# Substitutions in a nanobody against UPF0102 protein A3I72_08485

The target is UPF0102 protein A3I72_08485, from the Nitrospinae/Tectomicrobia group.

Target sequence: MAREPARSGGARGEEAAGRHLEKCGYRILVRNYRGPRYEVDIVAEEKGVLAFVEVKTRRPGEDESGLLAVGPAKQHRIRRAAEHYLLTHPEARSAFCRFDVVIVEAGPGGEARPLRLLRDAFR

Starting nanobody, numbered sequentially along the chain: QVQLVESGGGLVQAGGSLRLSCAASRSISNITAMGWYRQAPGKQRELVADIVRFLPPYYADSVKGRFTIARDNAKNTAYLQMNSLKPEDTAVYYCNAEDLDDPENDLWGQGTQVTVSS

Folding the sequences together gives this model.
Amino acid sequence: MAREPARSGGARGEEAAGRHLEKCGYRILVRNYRGPRYEVDIVAEEKGVLAFVEVKTRRPGEDESGLLAVGPAKQHRIRRAAEHYLLTHPEARSAFCRFDVVIVEAGPGGEARPLRLLRDAFR
Amino acid sequence: QVQLVESGGGLVQAGGSLRLSCAASRSISNITAMGWYRQAPGKQRELVADIVRFLPPYYADSVKGRFTIARDNAKNTAYLQMNSLKPEDTAVYYCNAEDLDDPENDLWGQGTQVTVSS
Repeated sequence: MAREPARSGGARGEEAAGRHLEKCGYRILVRNYRGPRYEVDIVAEEKGVLAFVEVKTRRPGEDESGLLAVGPAKQHRIRRAAEHYLLTHPEARSAFCRFDVVIVEAGPGGEARPLRLLRDAFR
Repeated sequence: QVQLVESGGGLVQAGGSLRLSCAASRSISNITAMGWYRQAPGKQRELVADIVRFLPPYYADSVKGRFTIARDNAKNTAYLQMNSLKPEDTAVYYCNAEDLDDPENDLWGQGTQVTVSS
């Protein structure tokens, strides 16, 4: 059976995270949102809450616990992308905002699979 | 050219308070974020607090509950209220602002010294 050309691991991870979020009741609004300087992987809505989601890929041998923490520099970048989203989407400004993390890892066939969803990972 | 000017630094005893101010030299219509960084001797500059238009303020873990950031958009001014100061808060504090019209080039102040004596 002919296979499609392989996509990069990051793109496969973000696609897998999106599908997982939908199964968890999220509605995906934007993938790979880019502000003027900063970006966030997924913008989604869950029960009236606007979630800005960072997707992290677990590498072989990597400790999951380190992946759940988002360092101050990354938090700063995600917050600035979120602000730009809110500046350009006035209808979203009344929603509570949340910052979530999804961890994925590559499966045996190169397919990314979700490992963990952490709601409210940072503020 | 727009410049940021910090004020309110100084020497204070542990347990005391200071209020830093940061004002833009003229109106900047598209400031998206303002914040405070600090740098102690021999250490890297660290983000202390920032405030953006539509999100709750951010605070470093080391200052949560003690520091409060506020912004007056009419005056293009950010404030950092620093309570319960500790000797480890001693540093040069720098104001920072992001202008949406020039996001590649943040605005920075010259810094103001905060010294907390035991």

All structures and binding outcomes here are predicted by computer, and none comes from an experiment.

## L100->F

The binder's L100, in CDR3, just grazes the target's H84 and L87. With phenylalanine there, the candidate scores below the starting design. The model cannot place it reliably on the target, perhaps because a rigid ring fits less easily than leucine.

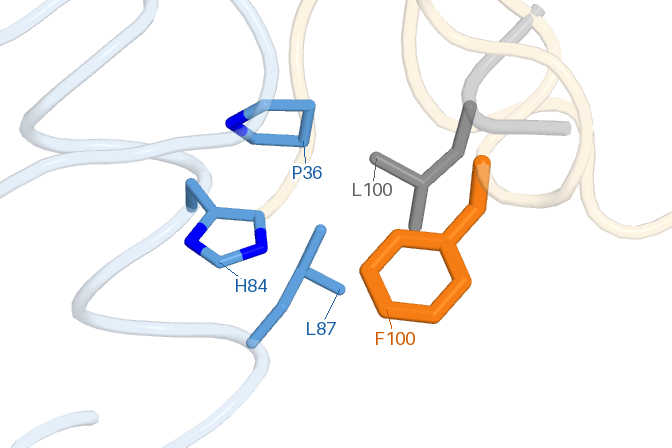
L100->F near the target's P36, H84 and L87, with the old side chain gray, the new one orange and target residues blue. Here and below, any dashes link polar atoms that lie close in one sampled model; only those that persist from model to model count as bonds in the text.

## F54->W

In CDR2, F54 rests against the target's L87. The tryptophan version is far less likely to bind, by the model. No dependable pose emerges, and the double ring may be too bulky for this spot.

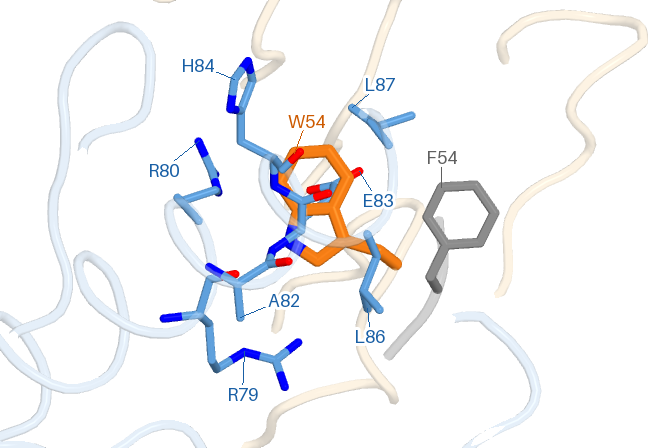
F54->W laid onto the earlier pose, with target residues including E83, L86 and L87.

## P56->S + D106->L

P56 in CDR2 has no lasting contact, while D106 in CDR3 forms a salt bridge with the target's R37. This candidate scores below the starting design, and its placement is uncertain. Leucine cannot pair with arginine's charge, and serine may loosen CDR2, so either substitution could be responsible.

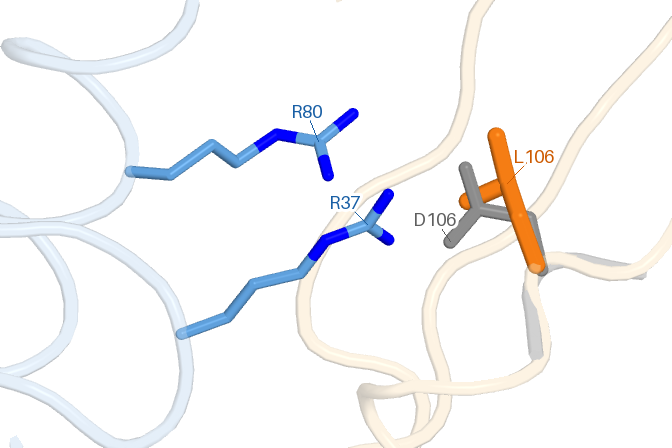
D106->L laid onto the earlier pose, beside the target's R37 and R80.

## A33->L

A33, in CDR1, only brushes the target's R80. Leucine makes the nanobody more likely to bind, by the model, and this becomes the running best.

L33 now lies against R80, probably using the hydrocarbon part of the arginine side chain. CDR2 adjusts too: F54 gains a backbone hydrogen bond to the target's E83, and L55 trades the target's R79 for A82 and E83.

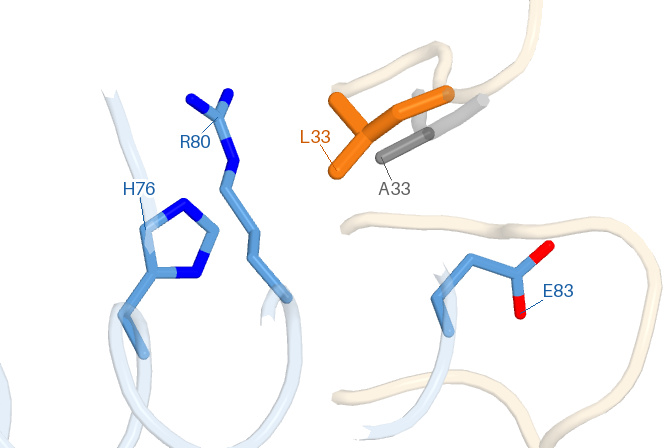
A33->L with the target's H76, R80 and E83.

## L55->H

The binder's L55 nestles among the target's A82, E83, L86 and C97. Histidine scores far below the running best and leaves the model without a trustworthy pose. A polar ring is probably a poor match for this largely nonpolar patch.

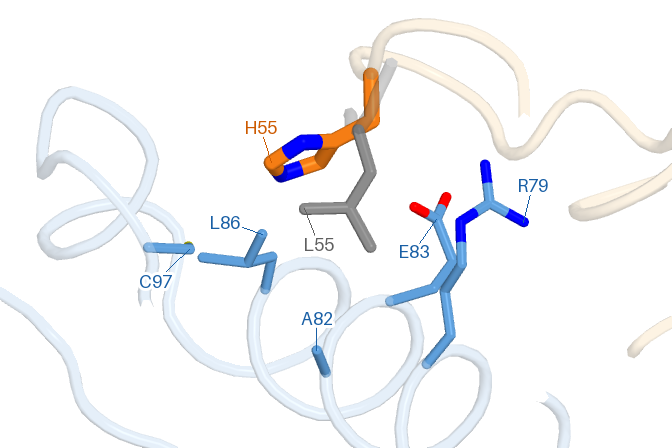
L55->H laid onto the earlier pose, among the target's R79, A82, E83, L86 and C97.

## N105->Y

N105 sits in CDR3 and makes no sustained contact with the target. The tyrosine candidate scores above the running best and takes its place, carrying L33 along.

Y105 makes no sustained contact either. Elsewhere, L55 regains the target's R79 and adds a backbone hydrogen bond to E83, L100 meets the target's R80, and E104 leaves the target's P36. The benefit seems indirect, possibly a change in how CDR3 settles.

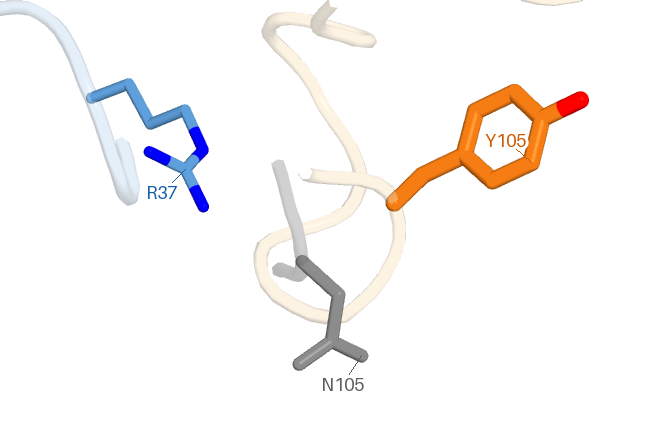
N105->Y near the target's R37.

## L33->A

This substitution returns L33, which leans on the target's R80, to alanine while keeping Y105. The result scores far below the running best.

Alanine still reaches R80, and the binder's R53, L55 and E98 pick up contacts. However, T32 loses the target's L87, framework residue L47 loses the target's H76, and F54 loses its backbone bond to E83. Leucine's bulk may help seat the surrounding interface.

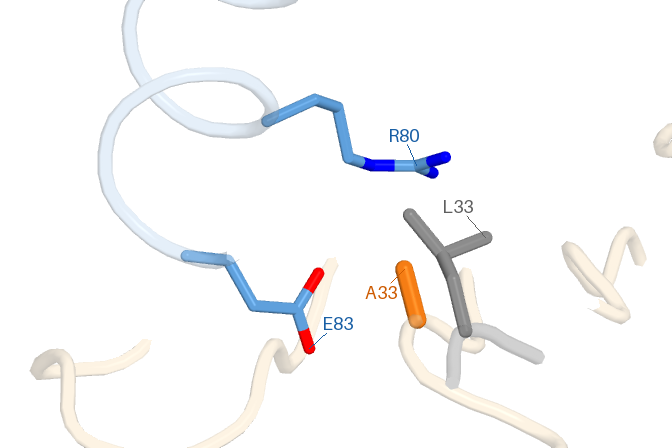
L33->A with the target's R80 and E83.

## M34->W

M34, in CDR1, has no regular partner on the target. Tryptophan scores about level with the running best and is not kept. It also stays out of contact, consistent with a side chain that faces away from the interface.

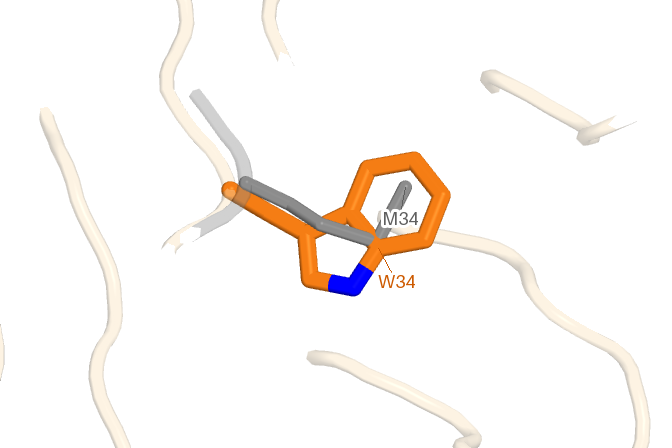
M34->W, with no target residue close enough to draw.

## L33->G + R53->L

The binder's L33 contacts the target's R80, and R53 in CDR2 makes a backbone hydrogen bond to the target's E83. By the model, the double substitution is much less likely to bind, and no convincing pose is found. Losing bulk at 33 fits the alanine result, but the effect of L53 cannot be separated from it.

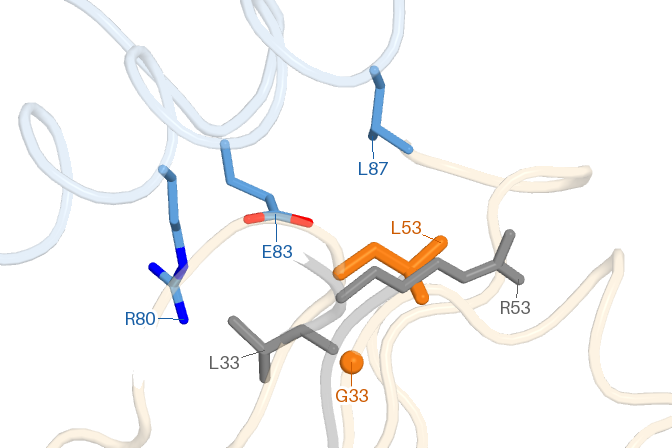
L33->G + R53->L laid onto the earlier pose, with the target's R80, E83 and L87.

## F54->I + D101->K

F54 now touches the target's E83, L86, L87 and R93, with its backbone bonded to E83. D101, in CDR3, lies against the target's H84 and hydrogen-bonds to it. Changing both puts the candidate below the running best.

I54 keeps all of phenylalanine's partners, but K101 loses the hydrogen bond and only skims H84, L87 and T88. The binder's L55 also lets go of R79, and L100 of H84. Reversing the charge beside an arginine-rich helix is a plausible cause, though neither substitution is tested alone.

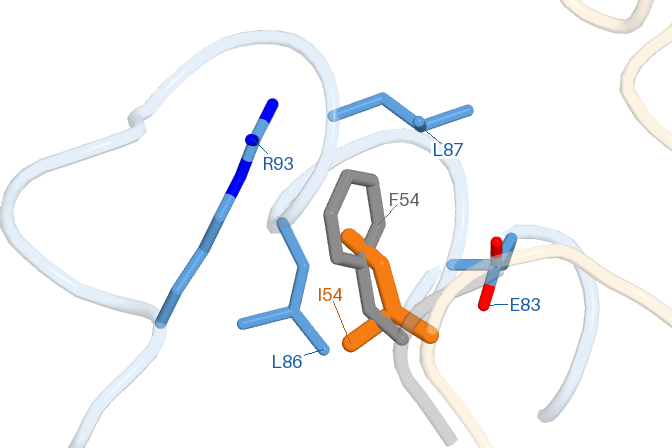
F54->I with the target's E83, L86, L87 and R93.

## L55->S

L55 contacts the target's R79, A82, E83, L86 and C97, and its backbone bonds to E83. With serine, the nanobody is far less likely to bind, by the model, which cannot settle on a pose. Serine could still offer the backbone bond, so the likelier problem is the missing hydrophobic side chain, in line with the histidine result.

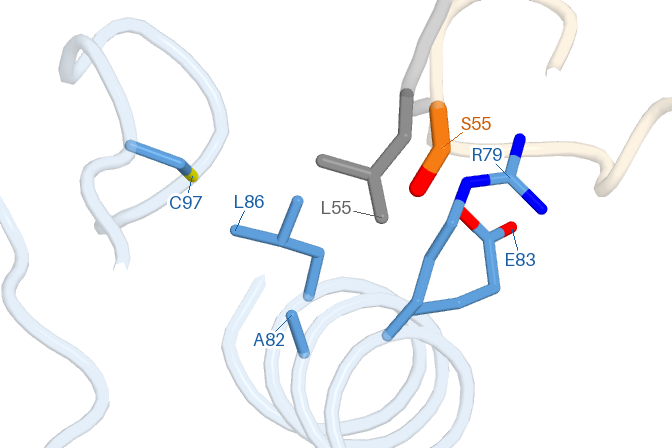
L55->S laid onto the earlier pose, among the target's R79, A82, E83, L86 and C97.

## L33->E

Here glutamate replaces the leucine resting on the target's R80. The candidate scores well below the running best and has no reliable pose. Although an acid could pair with arginine, this position seems to favor nonpolar bulk, perhaps because the binder's D50 and E98 already put negative charge nearby.

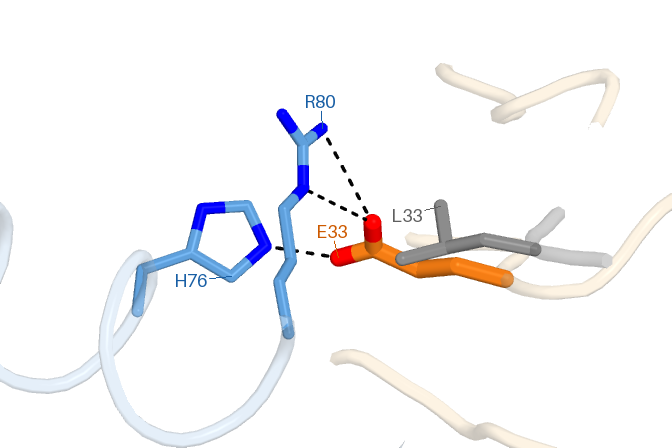
L33->E with the target's H76 and R80.

## V52->Y + R53->N

Both CDR2 residues meet the target's E83, V52 by close contact and R53 through a backbone hydrogen bond. Together the substitutions make binding more likely, by the model. They join L33 and Y105 in the new running best.

Y52 spans the target's R79 and E83, and N53 preserves the backbone bond. The binder's D50 swaps a salt bridge with R79 for a hydrogen bond to the target's H76. T32 loses the target's L87, and P56 loses a backbone bond to R79. Tyrosine's broad face may cover the helix better, or removing a positive charge may help; the two share the credit.

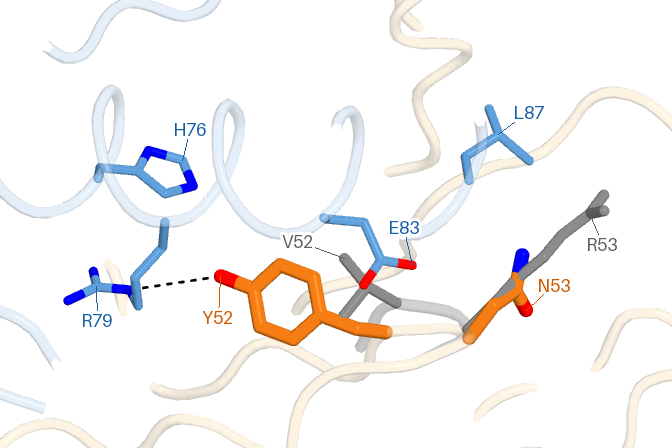
V52->Y + R53->N with the target's H76, R79, E83 and L87.

## F54->Y

F54 still sits against the target's E83, L86, L87 and R93, with its backbone bond to E83. Adding a hydroxyl gives a candidate that scores below the running best.

Y54 keeps those contacts and adds a hydrogen bond to R93, while the binder's L33 regains contact with R80. The contacts do not explain the drop, though partly burying a hydroxyl may cost more than the new bond returns.

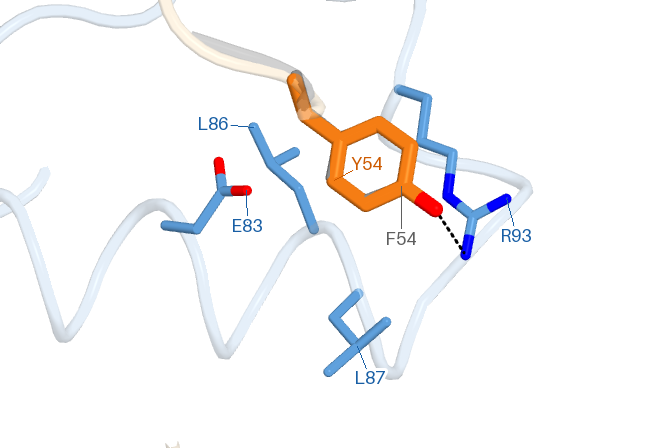
F54->Y with the target's E83, L86, L87 and R93.

## L100->S

By now the binder's L100 lies across the target's R80, E83 and H84. Serine leaves the nanobody much less likely to bind, by the model. S100 retains only a faint touch on H84. Since phenylalanine also scores lower in the starting design, a medium-sized aliphatic side chain seems the best fit.

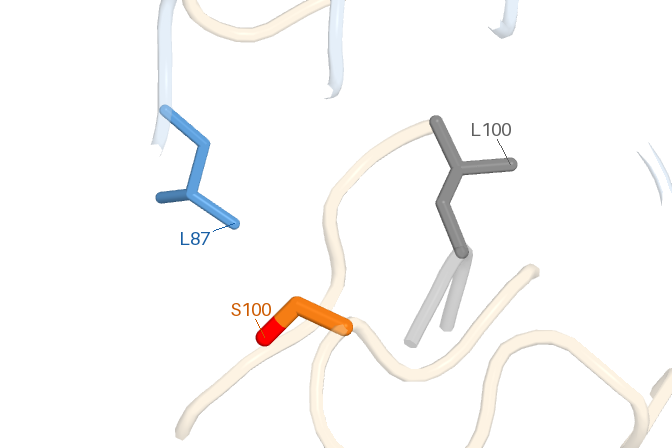
L100->S near the target's L87, with the old binder laid onto the new pose.

## Y58->F

Y58, in CDR2, leans against the target's R79. The phenylalanine candidate scores about the same as the running best and is not carried forward. F58 keeps the contact, suggesting that the hydroxyl adds little.

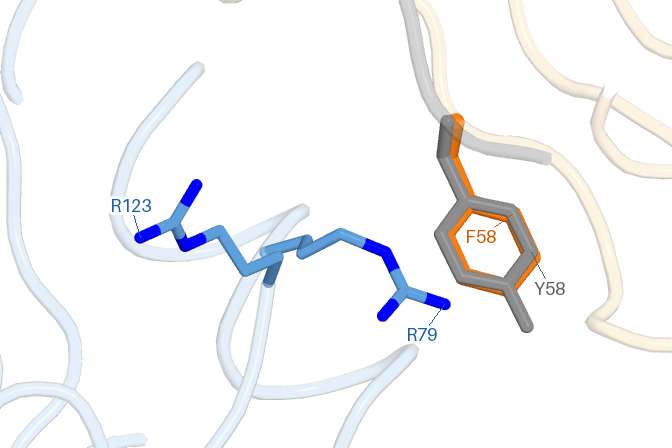
Y58->F with the target's R79 and R123.

## What this target wants from a binder

The best design overall carries A33->L + V52->Y + R53->N + N105->Y. It scores far above the starting nanobody, and the model is confident in its interface.

Final sequence: QVQLVESGGGLVQAGGSLRLSCAASRSISNITLMGWYRQAPGKQRELVADIYNFLPPYYADSVKGRFTIARDNAKNTAYLQMNSLKPEDTAVYYCNAEDLDDPEYDLWGQGTQVTVSS

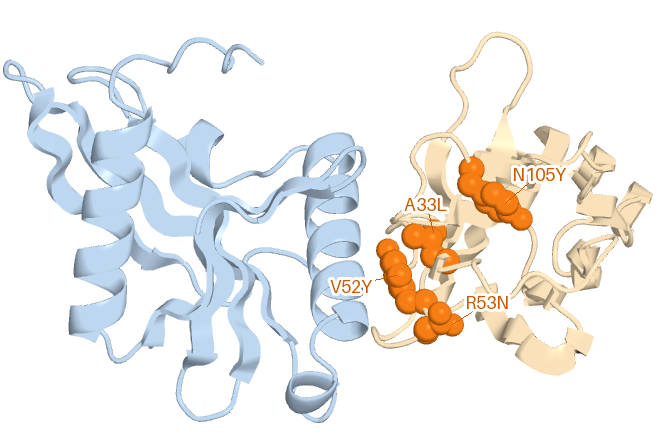
The final complex, with the target pale blue, the binder pale orange and side chains that differ from the start as orange spheres.

The predictions favor a binder that covers the target's helix from H76 to L87 with well-fitted nonpolar side chains. In CDR2, that means phenylalanine at 54 against L86 and L87, leucine at 55 among A82, L86 and C97, and rings at 52 and 58 against R79. The backbone of binder residues 53 to 55 hydrogen-bonds to the target's E83. In CDR3, leucine at 100 covers R80, E83 and H84. Leucine at 33 and tyrosine at 105 are also favored, although neither holds a steady contact in the final model.

Acidic binder residues supply polar contacts: D50 with the target's H76, D101 with H84, E98 with R37 and R80, and D106 with R37. Their individual value is less certain, since D101 and D106 change only in paired substitutions, and D50 and E98 are never varied.

The predictions argue against alanine or glutamate at binder position 33, tryptophan or tyrosine at 54, polar side chains at 55, and serine or phenylalanine at 100. At these positions, size and nonpolar fit appear to matter more than the chance of an extra hydrogen bond or charge pair.